# A minibinder against Corynebacterium uroporphyrin-III C-methyltransferase

The starting design was a helical minibinder of 91 residues that sat against uroporphyrin-III C-methyltransferase from Corynebacterium, mainly through the binder's fourth helix. All structures and binding outcomes here were predicted by computer, and none was measured.

Target sequence: MIHTAKVHDVLRGDATVHGRGVLTDRLWPRGVAKADMEWAWLKNVAPSTELRKWYGHDPEKWTEFRKRYRAELDELAAEGQEDVEKLLQWAEDDLTLLYGVADREHNQAIVLAEWLTKRLHKS

Starting design: QTIEEELEAELEAELANEDEYGYNAQSRRSRRLQRLLERFRRRGLSEEELDRLYEFYMEVLEAAAESSDAQAAAARRQSFRAYIRRLRRRQ

Predicted complex (target, then binder):
Amino acid sequence: MIHTAKVHDVLRGDATVHGRGVLTDRLWPRGVAKADMEWAWLKNVAPSTELRKWYGHDPEKWTEFRKRYRAELDELAAEGQEDVEKLLQWAEDDLTLLYGVADREHNQAIVLAEWLTKRLHKS
Amino acid sequence: QTIEEELEAELEAELANEDEYGYNAQSRRSRRLQRLLERFRRRGLSEEELDRLYEFYMEVLEAAAESSDAQAAAARRQSFRAYIRRLRRRQ
């Protein structure tokens, strides 16, 4: 099963990592010490810098952001990108996608979880 | 010296220092950045604004470390400097 959690909530004790935890942000989260992070960091699965900046956490852009990010993930998978390949392998067991952004409902980890779940059901 | 000028100076110091990738050097630079961001927070930047400022700063560093597109890296540095100067004017 694929879960998502904000990394700051986990470190505060307000959320739990189920199975393997993995940070999926491109940039290291603000306010998180490296000594406190015990999970893998697969930054190359994150949205491109251009897509993230275009989105700018604008709620009106959410639907288009989801579409564009899924397309980026499809391309990375087709290329055999190393971080995406690891994530697909790990997703066969319980996996928690960790993220640092403030919006808990509309963020890239939500889209990534949906994309992984869909790929697993194609097996 | 304003917080904006200190943040710009911190960025320039990071960009000029190619050989300071040791753990202790990274820790010192991280602490200075954290203190500067806390000063922006106390001045009134929201958590969203702090996230954007932090992301921009980190993107400039990432672009500079990547050798494949020096023109894009330079453009991002200049955009950051302009952004910082606009933050000062909001005071």

Binder residues L37, E47, L50 and D51 gathered around R30 in a target loop, the two acids forming salt bridges. Binder Y54 lay against target P29 and R30 and hydrogen-bonded to the backbone of target W28, while binder E55 and M58 rested on target L27. On a target helix, R52 paired with binder E55 and E59, and K53 with E59. Binder R76 also lay near target K53.

Each variant was made from, and compared with, the incumbent, the best design up to that point.

## L37Y+L50W+E62F

The predicted affinity of L37Y+L50W+E62F was compromised. Binder L37 and L50 had rested against target R30, and E62 had grazed target R26, L27, K43 and T49. The variant could not be placed reliably, so its contacts were unknown. Three aromatic rings may have been too bulky, and the starting design stayed.

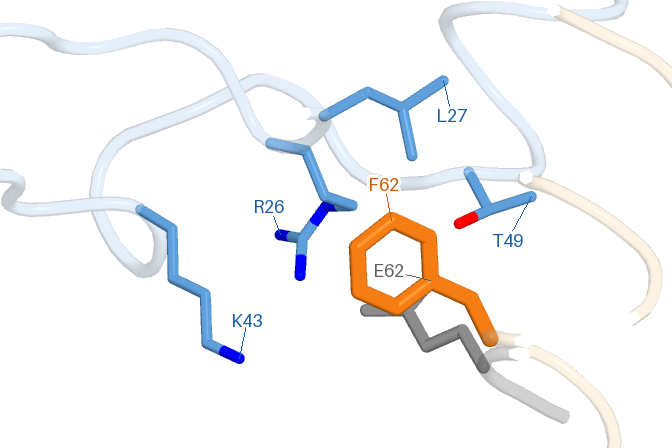
E62F beside target R26, L27, K43 and T49, with the old side chain gray, the new one orange and target residues blue. Throughout, dashed lines are the polar contacts of just the one model drawn; only those that persist from model to model count as bonds in the text.

## Q26M+Y54W+E59D

The model said Q26M+Y54W+E59D strengthened the interface. Binder W54 kept the tyrosine's contacts with target W28, P29 and R30, perhaps covering that loop better with its larger ring. The shorter D59 still bridged target R52 and K53, though it no longer lay against the lysine. Position 26 made no lasting contact before or after, and binder E55 gained a hydrogen bond to target H57. No replacement could be credited alone, and all three entered the incumbent.

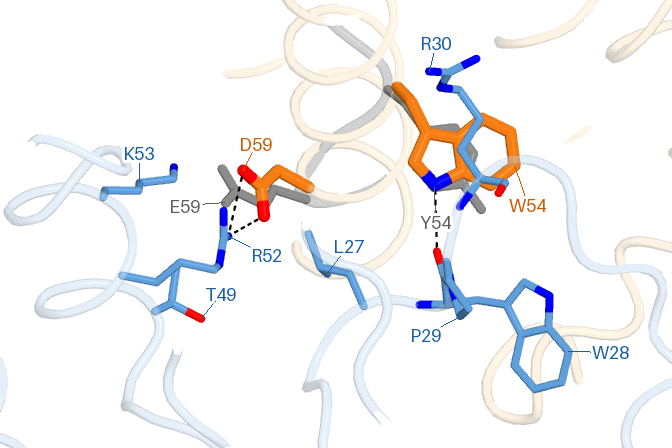
E59D and Y54W with target L27, W28, P29, R30, R52 and K53.

## R41E+L50D+D51L

The R41E+L50D+D51L variant was predicted to perform far worse than the incumbent. Binder D51 had formed a salt bridge with target R30, L50 had brushed that arginine, and R41 had made no lasting contact. No dependable binding mode emerged. Moving the acid from position 51 to 50 probably failed to preserve the pairing, since neighbouring helix positions point in different directions.

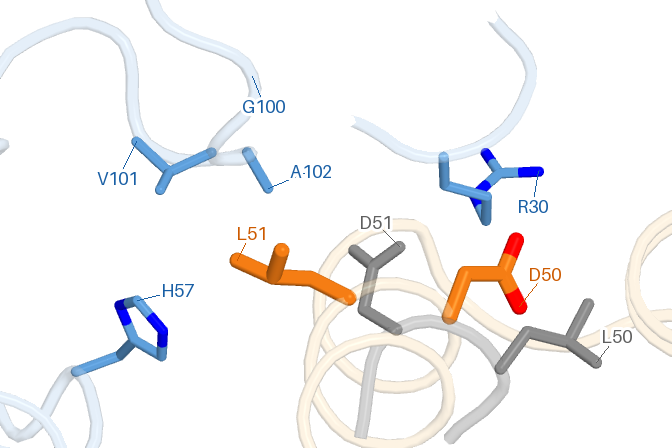
D51L and L50D near target R30, H57, V101 and A102.

## Y23W+E55T+D59A

Y23W+E55T+D59A came out as a heavy loser for predicted binding. Binder Y23 had only skimmed target K34 and W41, but E55 had engaged target L27, R52 and H57, and D59 had paired with R52 and K53. The variant's placement was uncertain. Removing both acidic partners of target R52 was a plausible cause.

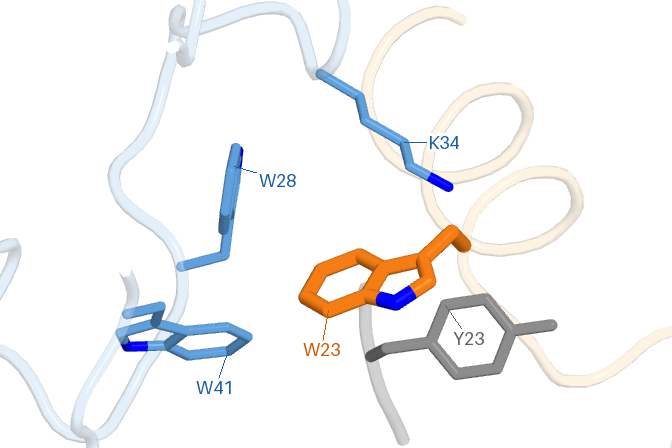
Y23W, laid onto the earlier design's pose, with target W28, K34 and W41.

## R76E+R85A

What R76E+R85A did to modelled binding was improve it greatly. Binder R76, on the fifth helix, had held a positive charge close to target K53, and E76 turned that repulsion into a salt bridge. Position 85 had no regular target contact in either form. The charge reversal was therefore the likelier cause, although it was not tested alone. Both replacements were carried forward.

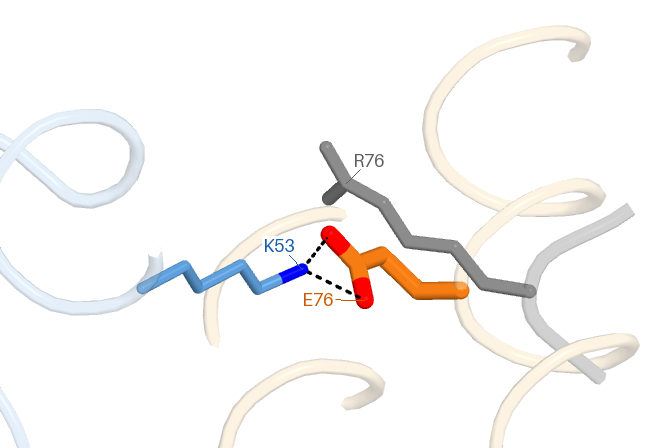
R76E next to target K53.

## L50W+D59H+E62W

With L50W+D59H+E62W introduced, binding was expected to weaken sharply. In the incumbent, binder L50 lay against target R30, D59 bridged target R52 and K53, and E62 touched target L27 while pairing with K43. The model found no convincing arrangement for the variant. Giving up two acids that faced basic residues, while adding bulky rings, probably suited this surface poorly.

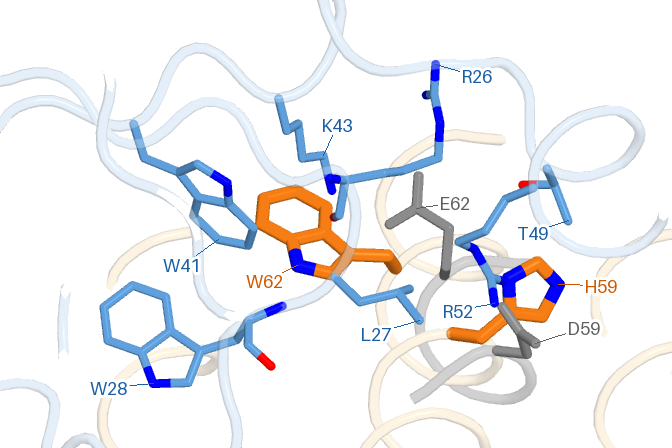
E62W and D59H, laid onto the earlier design's pose, with target L27, W41, K43 and R52.

## R41Y+M58F

Predicted affinity for R41Y+M58F was severely compromised. Binder Y41 made no lasting contact, ending the like-charge approach of R41 to target R30. Binder F58 rested on target L27 as methionine had, and binder N24 gained a hydrogen bond to target K34. These contacts did not explain the loss, though a rigid ring may have fitted L27 less well than a flexible chain.

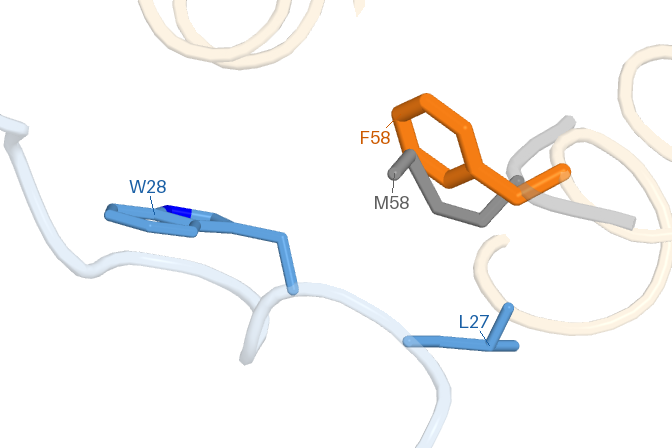
M58F beside target L27 and W28.

## L37E+M58E+E66P

According to the model, L37E+M58E+E66P greatly weakened the interface. Binder E37 stayed against target R30 and added a salt bridge, E58 remained on target L27, and position 66 stayed clear of the target. Binder Y23, Q34 and D51 gained contacts, but W54 lost its packing against target W28 and P29. A charge against leucine, or a proline distorting the fourth helix, may have outweighed the gains.

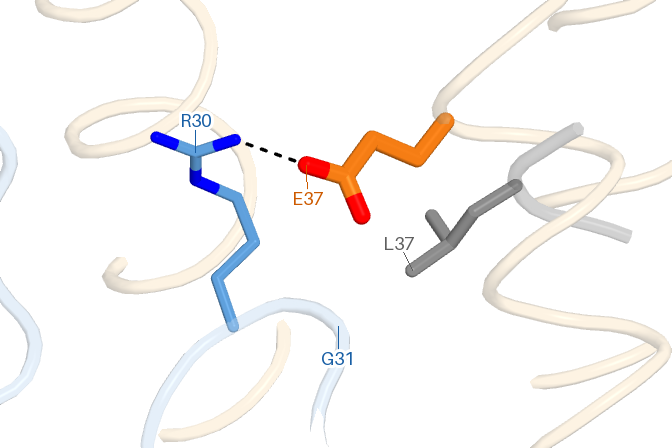
L37E with target R30 and G31.

## Q34E+E47D+D51E

Against the target, Q34E+E47D+D51E was computed to perform worse than the incumbent. Binder position 34 went from a glancing contact to a hydrogen bond with the backbone of target G31. However, both D47 and E51 lost their salt bridges to target R30, and position 47 also lost its backbone hydrogen bond. Both had kept their charge, which suggested that reach and geometry mattered too.

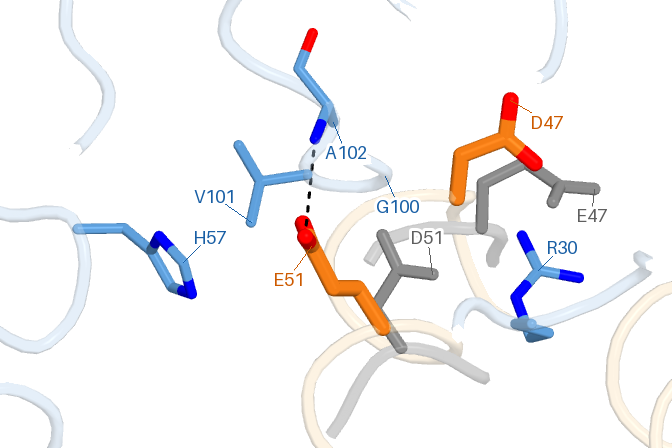
D51E and E47D near target R30, H57, V101 and A102.

## Y23Q+E55M+E76Q

Y23Q+E55M+E76Q was a predicted loser by a wide margin. Binder Q23 gave up the tyrosine's contact with target K34. Binder M55 lay against target R52 but lost the salt bridge, along with the contacts to target L27 and H57, and Q76 merely brushed target K53. Neutral side chains of similar length apparently could not stand in for the acids, though the loss at position 23 may have contributed.

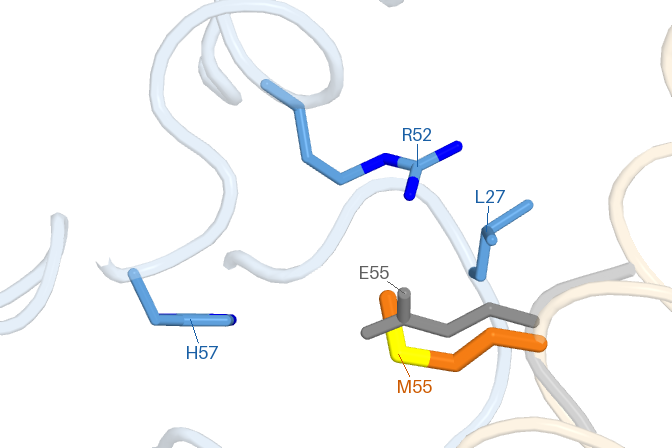
E55M among target L27, R52 and H57.

## M58D+E76W

The computed effect of M58D+E76W was to reduce binding greatly. Binder M58 had covered target L27, and E76 had paired with target K53. The variant had no trustworthy placement. Each replacement looked mismatched, with a short acid facing a hydrophobic residue and an uncharged ring replacing the lysine's partner.

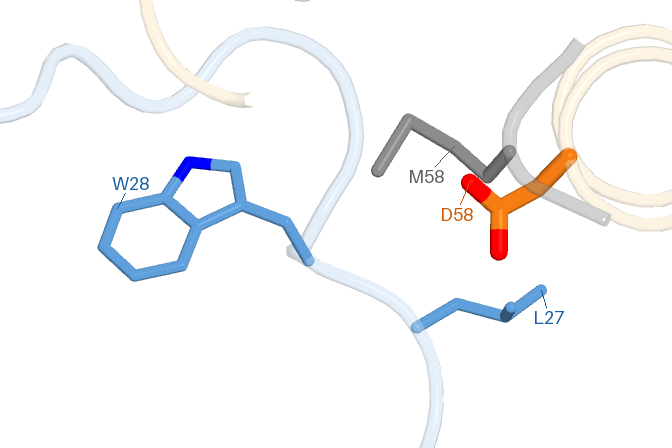
M58D near target L27 and W28.

## E47L+L50F+E55F

Once E47L+L50F+E55F was introduced, predicted binding fell steeply. Binder E47 and L50 had held target R30, while E55 had linked target L27, R52 and H57. The model could not settle the variant on the target. Hydrophobic replacements took an acidic partner from each arginine, which probably cost more than any added packing could repay.

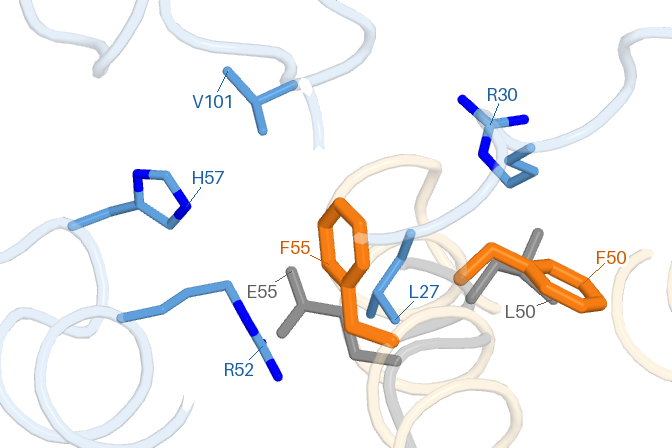
E55F and L50F with target L27, R30, R52 and H57.

## L37Y+L50F+D59E

For L37Y+L50F+D59E, modelled affinity was badly compromised. The binder's leucines had flanked target R30, and D59 had bridged target R52 and K53. The new contacts could not be established. Because E59 had made those same bridges in the starting design, crowding by the two rings was the more plausible explanation.

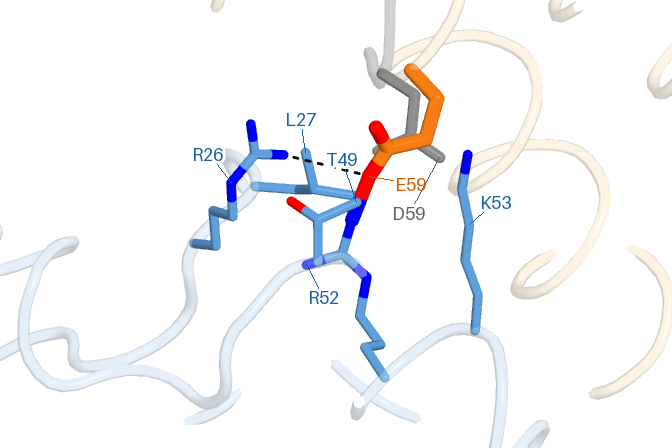
D59E near target T49, R52 and K53.

## L50A+D51E

The model indicated that L50A+D51E substantially weakened the interface. Binder A50 scarcely reached target R30, and L37 lost its contact there too. Binder E51 kept the salt bridge this time, E38 added another, and R41 no longer lay near the arginine. Since the charge pairing looked favorable, the loss suggested that target R30 also needed nonpolar support along its side chain.

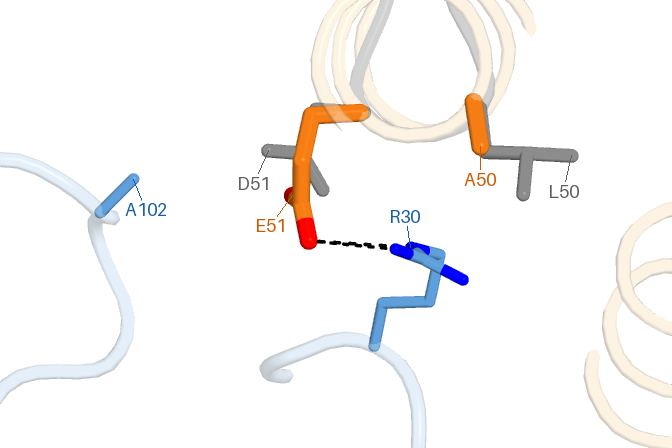
D51E and L50A beside target R30 and A102.

## L37F+D59E+E62R

The L37F+D59E+E62R variant performed far worse than the incumbent in the prediction. Binder L37 had lain on target R30, D59 had paired with target R52 and K53, and E62 with target K43. No reliable complex was obtained. Arginine at position 62 would have faced a like charge, and a ring at 37 may again have fitted poorly.

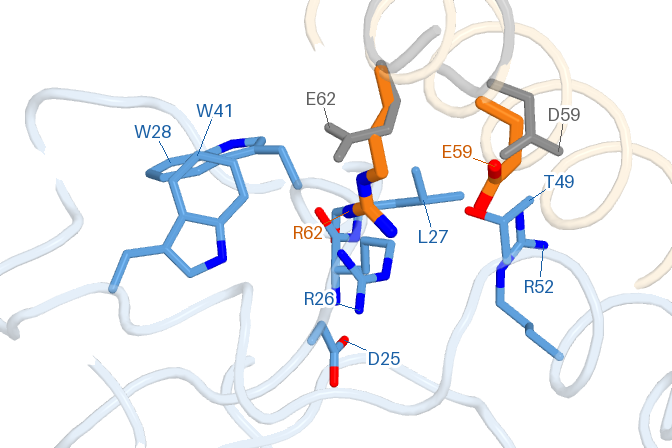
E62R and D59E, laid onto the earlier design's pose, with target R26, L27, W41 and R52.

## S27P+Q34N+L37M

S27P+Q34N+L37M emerged as a big winner for predicted binding. Binder P27 lay against target W28, where serine had made no lasting contact. Binder N34 turned the glutamine's light touch into close contact with target G31 and hydrogen bonds to the backbone of G31 and V32, while M37 kept the contact with target R30.

Nearby, binder N24 gained contact with target W41 and a backbone hydrogen bond to K43, and binder S30 met target A33. Proline may have stiffened the binder's loop, and the shorter amide may have suited the target's backbone, but their effects were not separated. All three joined the incumbent.

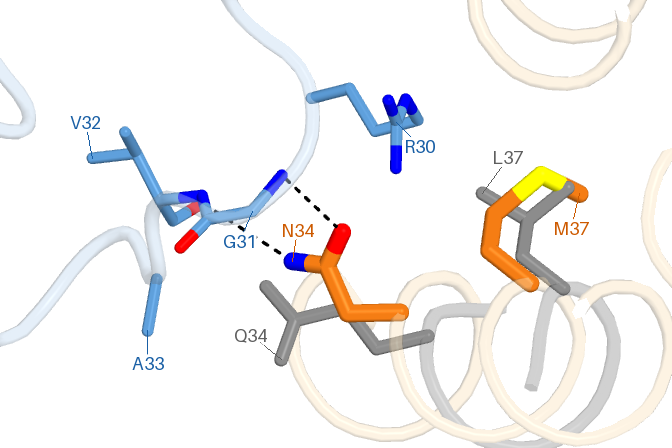
Q34N and L37M along target R30, G31, V32 and A33.

## R31D+R39E

What R31D+R39E did to expected binding was reduce it sharply. Binder R31 had rested on target A33, whereas D31 only grazed A33 and K34. Position 39 made no lasting contact either way. Binder E47 and D59 gained contacts, but N24 lost its hydrogen bond to target K43 and binder S30 left A33. The arginine's long chain may have helped seat this region.

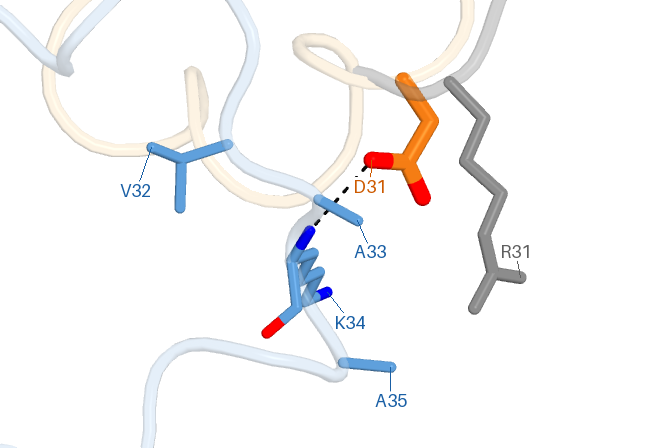
R31D beside target V32, A33, K34 and A35.

## R28D+R31D

With R28D+R31D in the binder, binding was predicted to weaken greatly. Binder position 28, previously without a regular contact, formed a salt bridge with target K34, and D31 exchanged contact with target A33 for a hydrogen bond to the K34 backbone. Binder P27 and S30 found new contacts, but N24 lost target W41 and K43, and M26 left target W28. The new pairing may have drawn the loop out of a better position.

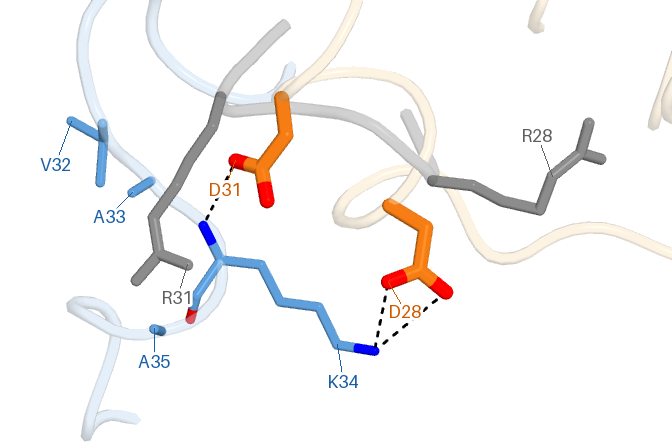
R31D and R28D with target V32, A33, K34 and A35.

## The final design and what the target wants

The best design combined Q26M+Y54W+E59D, R76E+R85A and S27P+Q34N+L37M. It was predicted to bind far better than the start, with a confidently modelled interface.

Final design: QTIEEELEAELEAELANEDEYGYNAMPRRSRRLNRLMERFRRRGLSEEELDRLWEFYMDVLEAAAESSDAQAAAAERQSFRAYIARLRRRQ

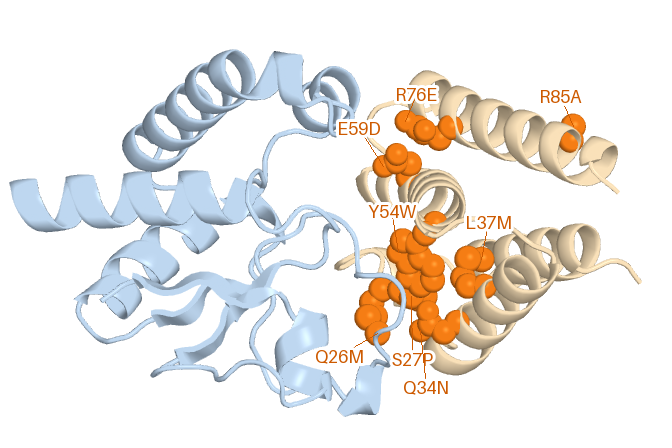
The whole final complex, with the target pale blue, the binder pale orange and side chains that differ from the start as orange spheres.

Every variant combined replacements, so preferences at single positions remained inferences. The predictions favored acids facing the target's basic residues: binder E47 and D51 at R30, E55 and D59 at R52, D59 and E76 at K53, and E62 at K43. They also favored nonpolar support, with binder M37 and L50 around target R30, W54 across target W28, P29 and R30, and M58 on target L27. Outside the fourth helix, the favored design placed binder N24 on target W41, M26 and P27 on target W28, S30 and R31 on target A33, and the short amide N34 against the target's loop backbone.

The predictions disfavored variants with aromatic rings at binder positions 37, 50, 58 or 62, alanine at 50, acids at 31 or 58, or loss of the established acidic partners. Extra salt bridges did not improve predicted binding when existing packing was lost alongside them.